Mutation trials on a minibinder against a Marinobacter glycosyl transferase family 28 protein

The target was a glycosyl transferase family 28 C-terminal domain-containing protein from Marinobacter, possibly a single domain of it. The site was mostly helical, combining a hydrophobic stretch of helix near the target's C-terminus with neighbouring helices and several arginines. The binder had 85 residues, with a long N-terminal loop region followed by two helices. All structures were computed models, and all binding outcomes were predictions drawn from them, not measurements.

Target sequence: MIFMTVGTQLAFDRLVRSLDAWVGPEQRYPAFAQIGRGEYLPEHISYDRYLDPEAYQKYLQAAQVVVGHCGIGTILSCNDQGIPVVVVPRRFDLGEHRNDHQIATARQVESRGLARVVYDESQLGAVLEEVLSGEQRPEAYHKERDRLARNLNRTVNRFLGTAGELS

Starting binder sequence: GFSFYLPFGGIVVKGEAPPPVELEGVDDVEDVEDKIVSYMLRLNKELRKAAKVDKKETKSKRMKDSIELIINHLDKMIEELKKRQ

The predicted pose of the binder on its target:
């Protein structure tokens, strides 16, 4: 299946509409969309606004490809589990974000091979057909990821333990 | 207790000494209130330092590239938070 996620803070109707149109009335491919605050309600794909962490992980693990906004959380989750990810960056000039940080992220992830980037959503269908045609999945990196996660969590916990002393 | 989300997979961390304001899922620093800007700046600098140390000890190229993405994201957040001070 295709799992789409747009994050929780901002609408992304341009992306949601693009995937919904590509799946179309013929149901080209099984898909589910997490649409957040979006006003566009898909006509051809199943959707919900928000997913709890357990549901999010179930969709992520079932996905043959993830379609997302260009958020580092989504990209890192996909790479952690060796799941192909196609991202569309939000654009400031379209009112989708308060800046172009997602464009900058998109260039970095593209150059490092961490995600497939689609800038023009009219190309989304062609890119999905290429990804779904059977390229080998990236290898997961569980042990090194676990060490990083533990170190970052330790840093947060240490910082929170001193927060009362600073106020 | 409170919940704090890290950029890496949205991992929830619970602590005993909560910050002045509970922050969940902050991906854009422009939504951060001025009164917590200094707190978020210090935390992001510490996370960046920890990520840089881990990058040096990481052997996998894919993992190094992922850590670099985290570092670059933290650099952007730090830059934006400094503008609000």
């Amino acid at each position: 299946m295709i799992f789409m996620t747009v994050g929780t803070q901002l609408a992304f109707d341009r992306l949601v509409r693009s995937l919904d149109a590509w799946v179309g009335p013929e149901q080209r491919y099984p898909a589910f969309a997490q649409i957040g605050r979006g006003e566009y309600l898909p006509e051809h794909i199943s959707y919900d606004r928000y997913l709890d962490p357990e549901a999010y992980q179930k969709y992520l693990q079932a996905a043959q490809v993830v379609v997302g906004h260009c958020g580092i959380g989504t990209i890192l989750s996909c790479n952690d589990q060796g799941i192909p990810v196609v991202v569309v960056p939000r654009r400031f000039d379209l009112g989708e974000h308060r800046n172009d940080h997602q464009i900058a992220t998109a260039r970095q992830v593209e150059s490092r091979g961490l995600a497939r980037v689609v800038y023009d959503e009219s190309q989304l269908g062609a890119v999905l057909e290429e990804v779904l045609s059977g390229e080998q999945r990236p290898e997961a990196y569980h042990k090194e990821r676990d060490r990083l996660a533990r170190n970052l969590n330790r840093t947060v916990n240490r910082f929170l333990g001193t927060a009362g002393e600073l106020s | 207790g409170f919940s704090f989300y890290l950029p890496f997979g949205g991992i929830v961390v619970k602590g005993e000494a909560p910050p002045p304001v509970e922050l969940e899922g902050v991906d854009d620093v422009e939504d951060v209130e001025d009164k917590i800007v200094s707190y978020m700046l210090r935390l992001n600098k510490e996370l960046r330092k920890a990520a840089k140390v881990d990058k040096k000890e990481t052997k996998s190229k894919r993992m190094k590239d992922s850590i670099e993405l985290i570092i670059n994201h933290l650099d952007k957040m730090i830059e934006e938070l400094k503008k609000r001070q």

Every mutation was made in the binder, and each trial was compared with the running best, initially the starting design.

Trial 1, F8W/E46Q, scored far below the starting design. Binder F8, in the long loop, had rested against target L76, R145 and L148, while E46 on the first helix had formed a salt bridge with target R158. The variant could not be placed reliably on the target, so its contacts were unknown. Tryptophan may have been too bulky, and glutamine lacked the charge for the bridge, but the two effects could not be separated.

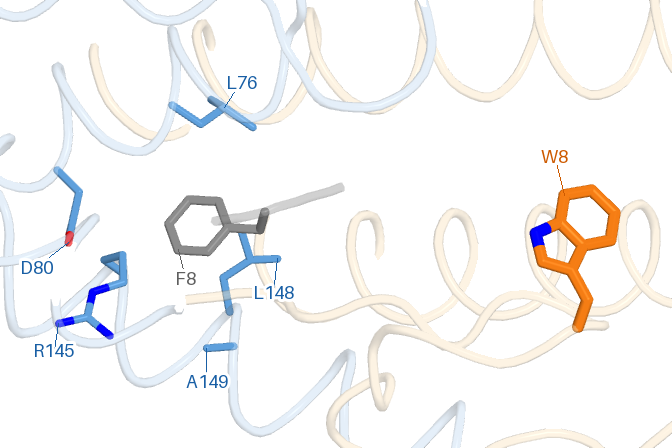
F8W near target L76, R145 and L148, with the variant laid onto the earlier pose, the old side chain in gray, the new one in orange and target residues in blue. The close-ups each come from a single predicted structure, whose polar contacts are dashed; the text counts only contacts that most of the models share.

Trial 2, A17S/R42M, was predicted to weaken binding greatly. Binder A17 in the loop had only grazed target L160, whereas R42 on the first helix had lain against target F159. No dependable complex emerged. Arginine can offer an aromatic ring both a flat surface and a positive charge, which methionine may not have replaced, though serine could also have altered the loop.

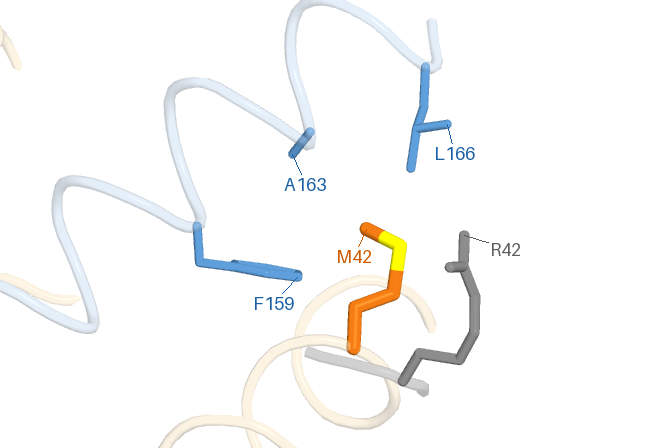
R42M beside target F159, A163 and L166.

With K59R/K76R in trial 3, the modelled interface deteriorated. Binder K59, between the helices, had made a backbone hydrogen bond to target E144. K76 on the second helix had touched target H101 and hydrogen-bonded to T105. Both mutations preserved the charge, yet the variant's position was uncertain, suggesting that arginine's broader tip fitted poorly at one or both sites.

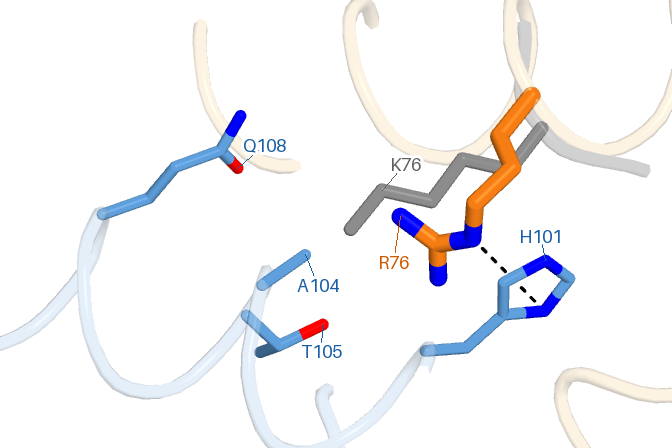
K76R with target H101, T105 and Q108.

Trial 4, F8Q/S60Y, was much less likely to bind, by the model. Glutamine put a polar amide where binder F8 had met target L76 and L148. Tyrosine added a large ring to the short connecting loop, where binder S60 had made a backbone hydrogen bond to target E144. Lost hydrophobic contact and a distorted connector were both plausible, but there was no trustworthy pose to check them against.

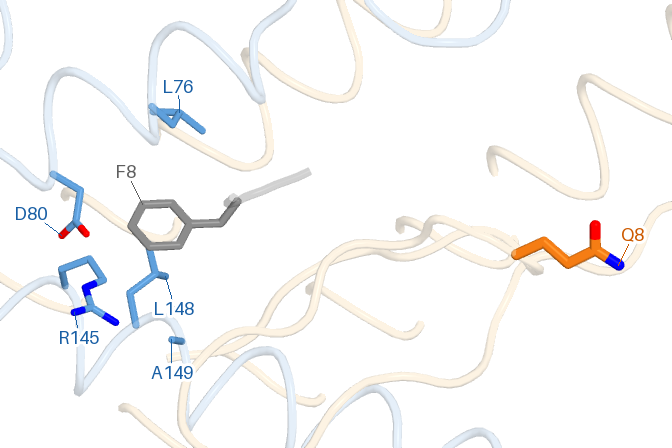
F8Q, laid onto the earlier pose, near target L76, R145 and L148.

In trial 5, F8Y/V13H scored far below the running best. Tyrosine added only a hydroxyl to the ring at binder position 8, while histidine replaced a loop valine that had contacted target N153 and V156. The model found no clear placement. Both mutations brought polar groups to largely hydrophobic contacts, which may have been the cost.

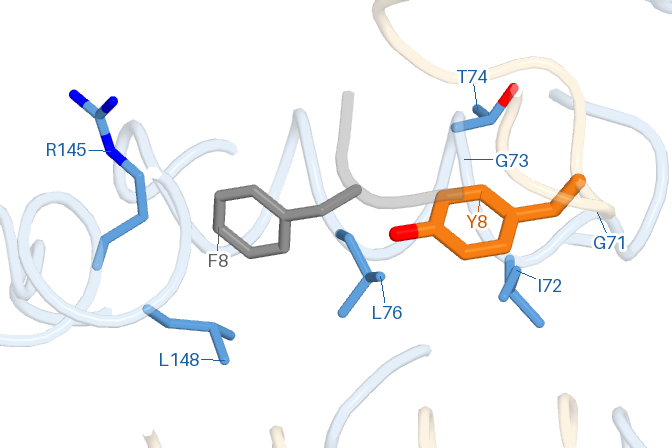
F8Y, superimposed on the earlier pose, with target I72, L76, R145 and L148.

A50F/D54E, in trial 6, made the modelled interface deteriorate sharply. On the binder's first helix, A50 had sat at the edge of contact with target L152 and T155. D54 had formed a salt bridge with target R147, touched L148 and hydrogen-bonded to N151. The new contacts could not be established. Phenylalanine may have crowded the helices apart, or glutamate's extra methylene may have carried the charge past its partners.

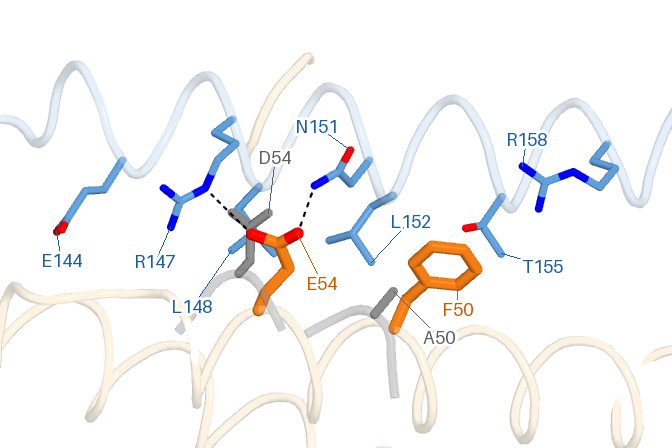
A50F and D54E facing target R147, L148, N151, L152 and T155.

Trial 7 introduced K59I/H73G and was predicted to weaken binding severely. Glycine removed the binder ring that had leaned on target I72, and it generally destabilizes helices. Isoleucine, branched close to the backbone, may have strained the loop that bonded to target E144. With the variant's pose unresolved, both explanations remained inferences.

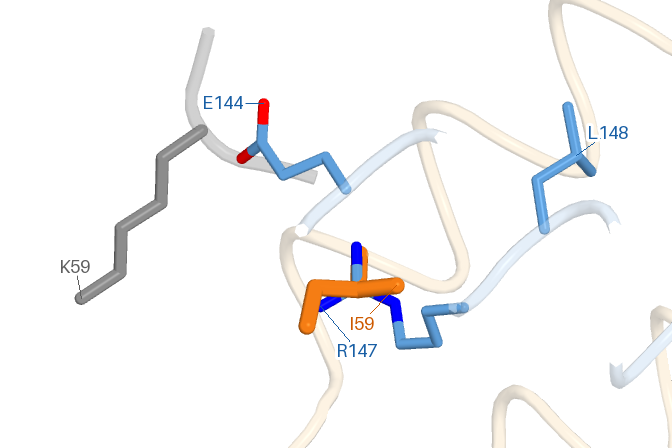
K59I, laid onto the earlier pose, near target E144, R147 and L148.

Trial 8, G15W/D54W, scored far below the running best. Binder G15 had made no consistent target contact, although its flexibility might have mattered to the loop. Tryptophan at position 54 removed the carboxylate that had paired with target R147 and N151, and its bulk probably suited that polar spot poorly. The model settled on no convincing arrangement.

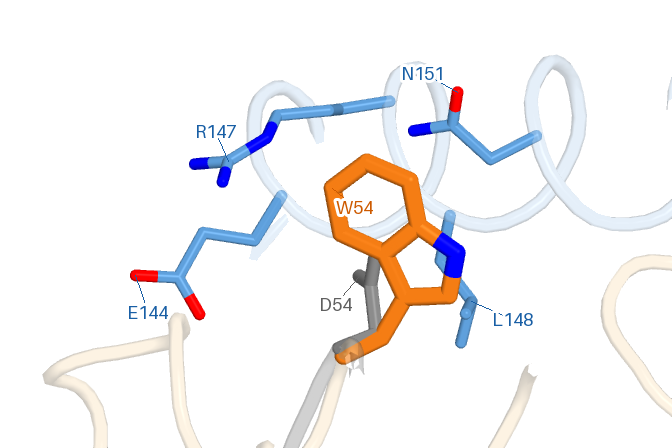
D54W with target E144, R147, L148 and N151.

By the model, G25Q/D28S in trial 9 made binding much less likely. Both positions lay in the binder's long loop, where G25 had brushed target Q9 and D28 had rested against target H97. The variant had no reliable pose, and these modest contacts did not explain so large a drop. A changed loop shape or less negative charge near target R98 could have contributed.

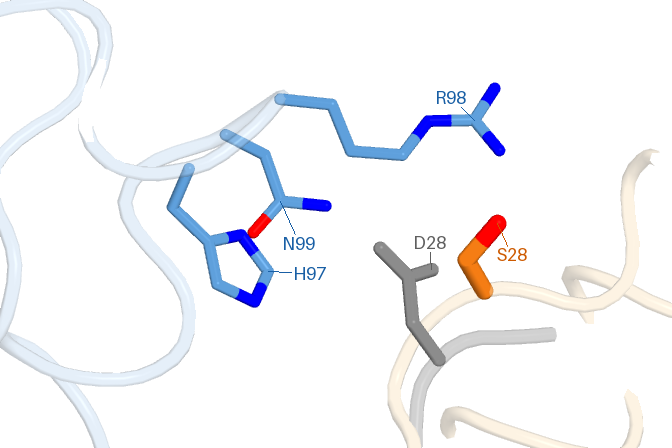
D28S beside target H97, R98 and N99.

In trial 10, Y39W/E46D caused a large deterioration of the modelled interface. Binder Y39 on the first helix had covered target F159 and A163, and E46 had paired with target R158. The larger ring may have fitted badly, or the shorter acid may have fallen short of the arginine, but the complex was too uncertain to tell. The starting design was still the running best.

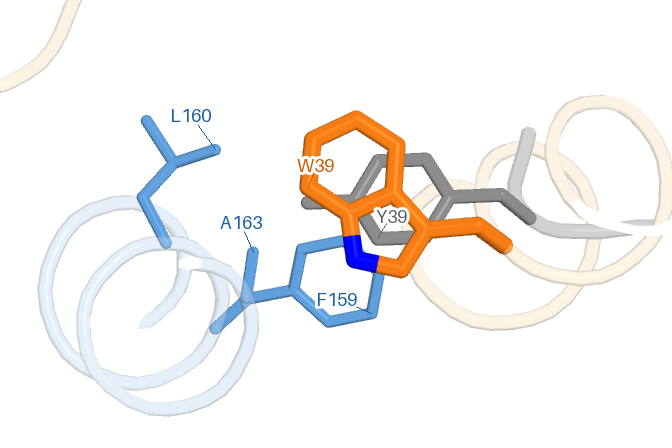
Y39W near target F159, L160 and A163.

Trial 11, Y39I/S66I, improved the modelled interface. On the binder's second helix, S66 had hydrogen-bonded to target Y141, whereas I66 nestled against target N79 and L114. Binder I39 kept only a glancing contact with target F159. Elsewhere, binder F4 reached target L160, while binder L6 and L69 lost target L152 and L76, respectively. The added hydrophobic contact at position 66 was a plausible source of the gain, although neither mutation was tested alone. Both were carried forward in the new running best.

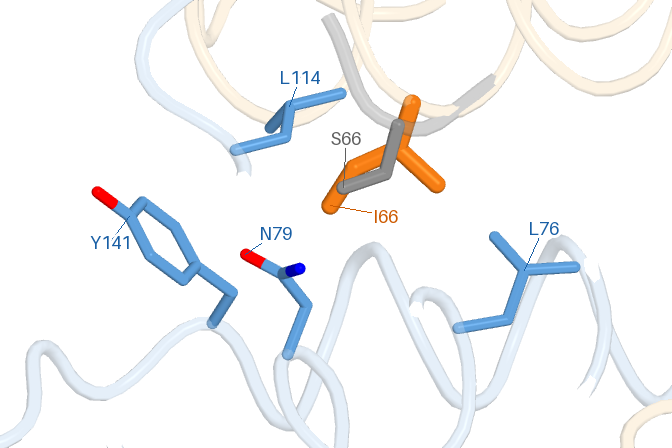
S66I among target L76, N79, L114 and Y141.

Trial 12 added M63V/N72D, both on the second helix, and scored far below that design. Binder M63 had spanned target Y141, E144, R145 and L148. The shorter valine kept E144 and R145 and picked up H142, but lost Y141 and L148. Binder D72 retained asparagine's contact with target Q108, adding a hydrogen bond to it and a salt bridge to target R112. That arginine also gained a bridge to binder E68 while losing one to D65. The new polar contacts may have been outweighed by poorer packing at position 63, or by crowding of acids around one arginine.

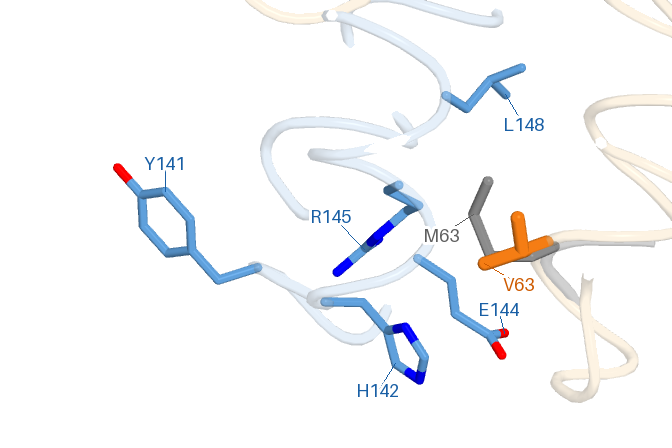
M63V with target Y141, H142, E144, R145 and L148.

E24W/E30Q, in trial 13, left predicted binding about unchanged. In the binder's loop, E24 had hydrogen-bonded to target H69 and T74, while W24 found no lasting partner. Q30 stayed against target R98, exchanging a salt bridge for a hydrogen bond. The pose shifted, and hydrogen bonds appeared from binder D27 to target Q9 and from binder R62 to the backbone of target N79, perhaps offsetting the losses. Neither mutation was kept.

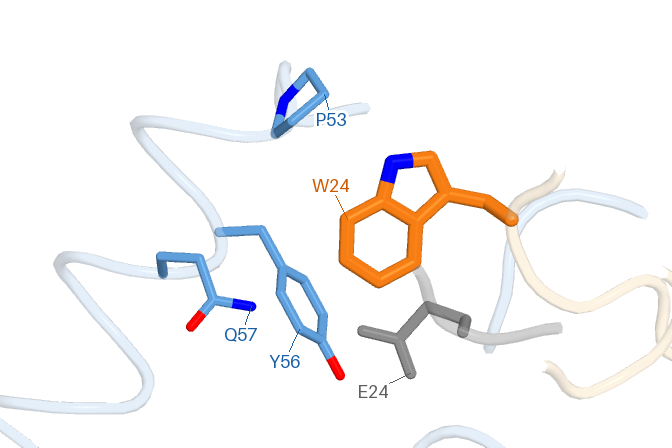
E24W with target P53, Y56 and Q57, the old binder laid onto the new pose.

Trial 14, D54T/N72E, was predicted to weaken binding. Binder T54 still touched target R147 and L148 and hydrogen-bonded to N151, but could not form the salt bridge. In the shifted pose, binder T58 also lost its hydrogen bond to R147. E72 gained a hydrogen bond to target Q108 and a bridge to R112, while binder D65 again lost its own bridge. The variant thus appeared to loosen its hold on one arginine while merely swapping partners at another.

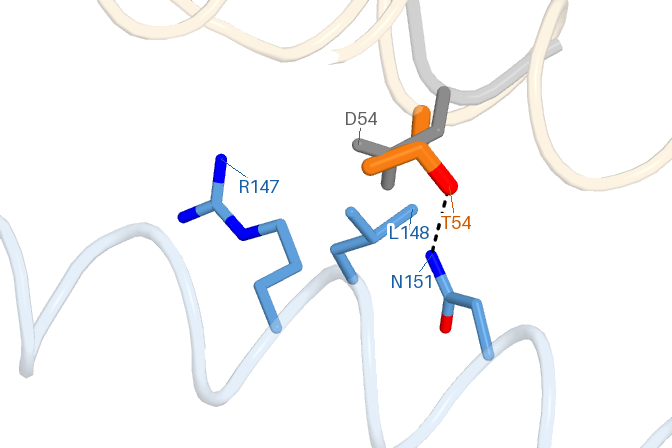
D54T beside target R147, L148 and N151.

Trial 15, D27T/D65Q, was predicted to strengthen binding greatly. Binder D65 on the second helix had formed a salt bridge with target R112. The longer, neutral Q65 lay along that arginine, hydrogen-bonded to it and also reached target L114. In the loop, D27 had hydrogen-bonded to target Q102, whereas T27 only skimmed target Q9. The pose moved as well: binder S3 gained a backbone hydrogen bond to target N153, and F4 left target L160 for A149 and L152. Binder L6 and F8 lost target V156 and L76, respectively. Glutamine may have suited the mixed polar and hydrophobic patch better, or threonine may have freed the loop to settle differently. Both mutations passed into the running best.

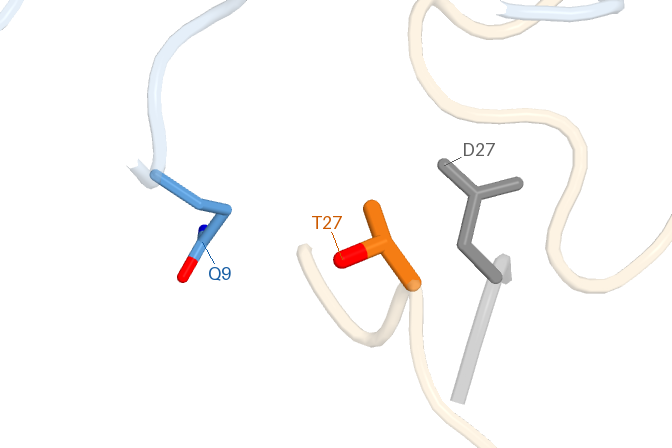
D27T near target Q9, with the old binder laid onto the new pose.

With L43M/Q65D in trial 16, the modelled interface deteriorated steeply. On the first helix, binder M43 touched target V156 and F159, just as leucine had. Restoring D65 recovered the salt bridge to target R112 but gave up L114. The pose shifted, breaking backbone hydrogen bonds from binder S3 to target N153 and from binder G9 to target G73, and pulling F4 off target L152. This was consistent with glutamine being preferred at position 65, though methionine could have shared the blame.

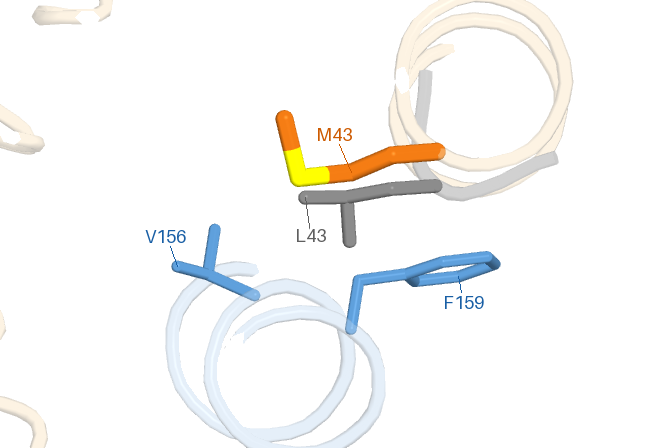
L43M against target V156 and F159.

Trial 17, D28N/N72D, scored far below the running best. Binder D28 had been forming a salt bridge with target R98, which neutral N28 hardly reached. D72 kept the contact with target Q108 and gained a bridge to R112, but the hydrogen bonds from binder S3, G9 and R62 to target N153, G73 and N79 disappeared. Losing the charge at position 28 may have unsettled the loop, and the acid at 72 may have added a cost of its own.

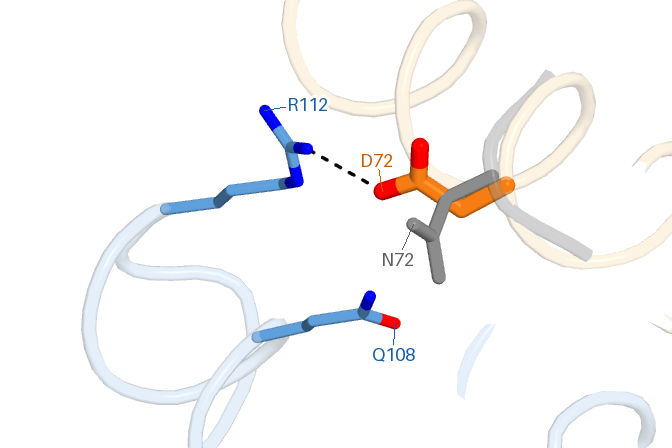
N72D with target Q108 and R112.

The best design overall came from trial 15 and carried D27T/Y39I/D65Q/S66I. It scored far above the start, and its interface was predicted with confidence.

Final binder sequence: GFSFYLPFGGIVVKGEAPPPVELEGVTDVEDVEDKIVSIMLRLNKELRKAAKVDKKETKSKRMKQIIELIINHLDKMIEELKKRQ

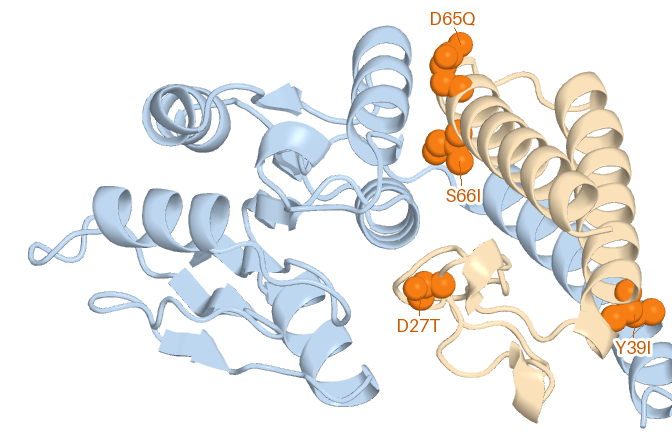
The whole final complex, with the target in pale blue, the binder in pale orange and side chains that differ from the start as orange spheres.

The predictions favored a binder that covered the target's hydrophobic surfaces with nonpolar side chains. Binder F4, I39, L43, L47 and I67 lined the target helix from L148 to F159, with the long M63 against target E144 and R145. Binder I66, L69 and I70 together covered target I72, L76, V109 and L114. Around these patches, the favored design placed aspartate at binder position 54 for target R147 and N151, acids at 28, 30 and 31 for target R98, and glutamine at 65 for target R112 and L114. The charge at 30 appeared dispensable in the one variant that removed it. Backbone hydrogen bonds from binder S3, G9, K59 and S60 tied the loops to the target.

The predictions disfavored variants that replaced binder D54 or D28, shortened M63, or put an acid at 72, even though that acid gained a salt bridge each time. Variants replacing F8 or E46 also fared badly in the starting design, although neither residue was among the final contacts. Because mutations always came in pairs, these preferences were inferences about individual positions. Taken together, the models favored well-fitted hydrophobic contact and intact backbone hydrogen bonds over extra negative charge near target R112.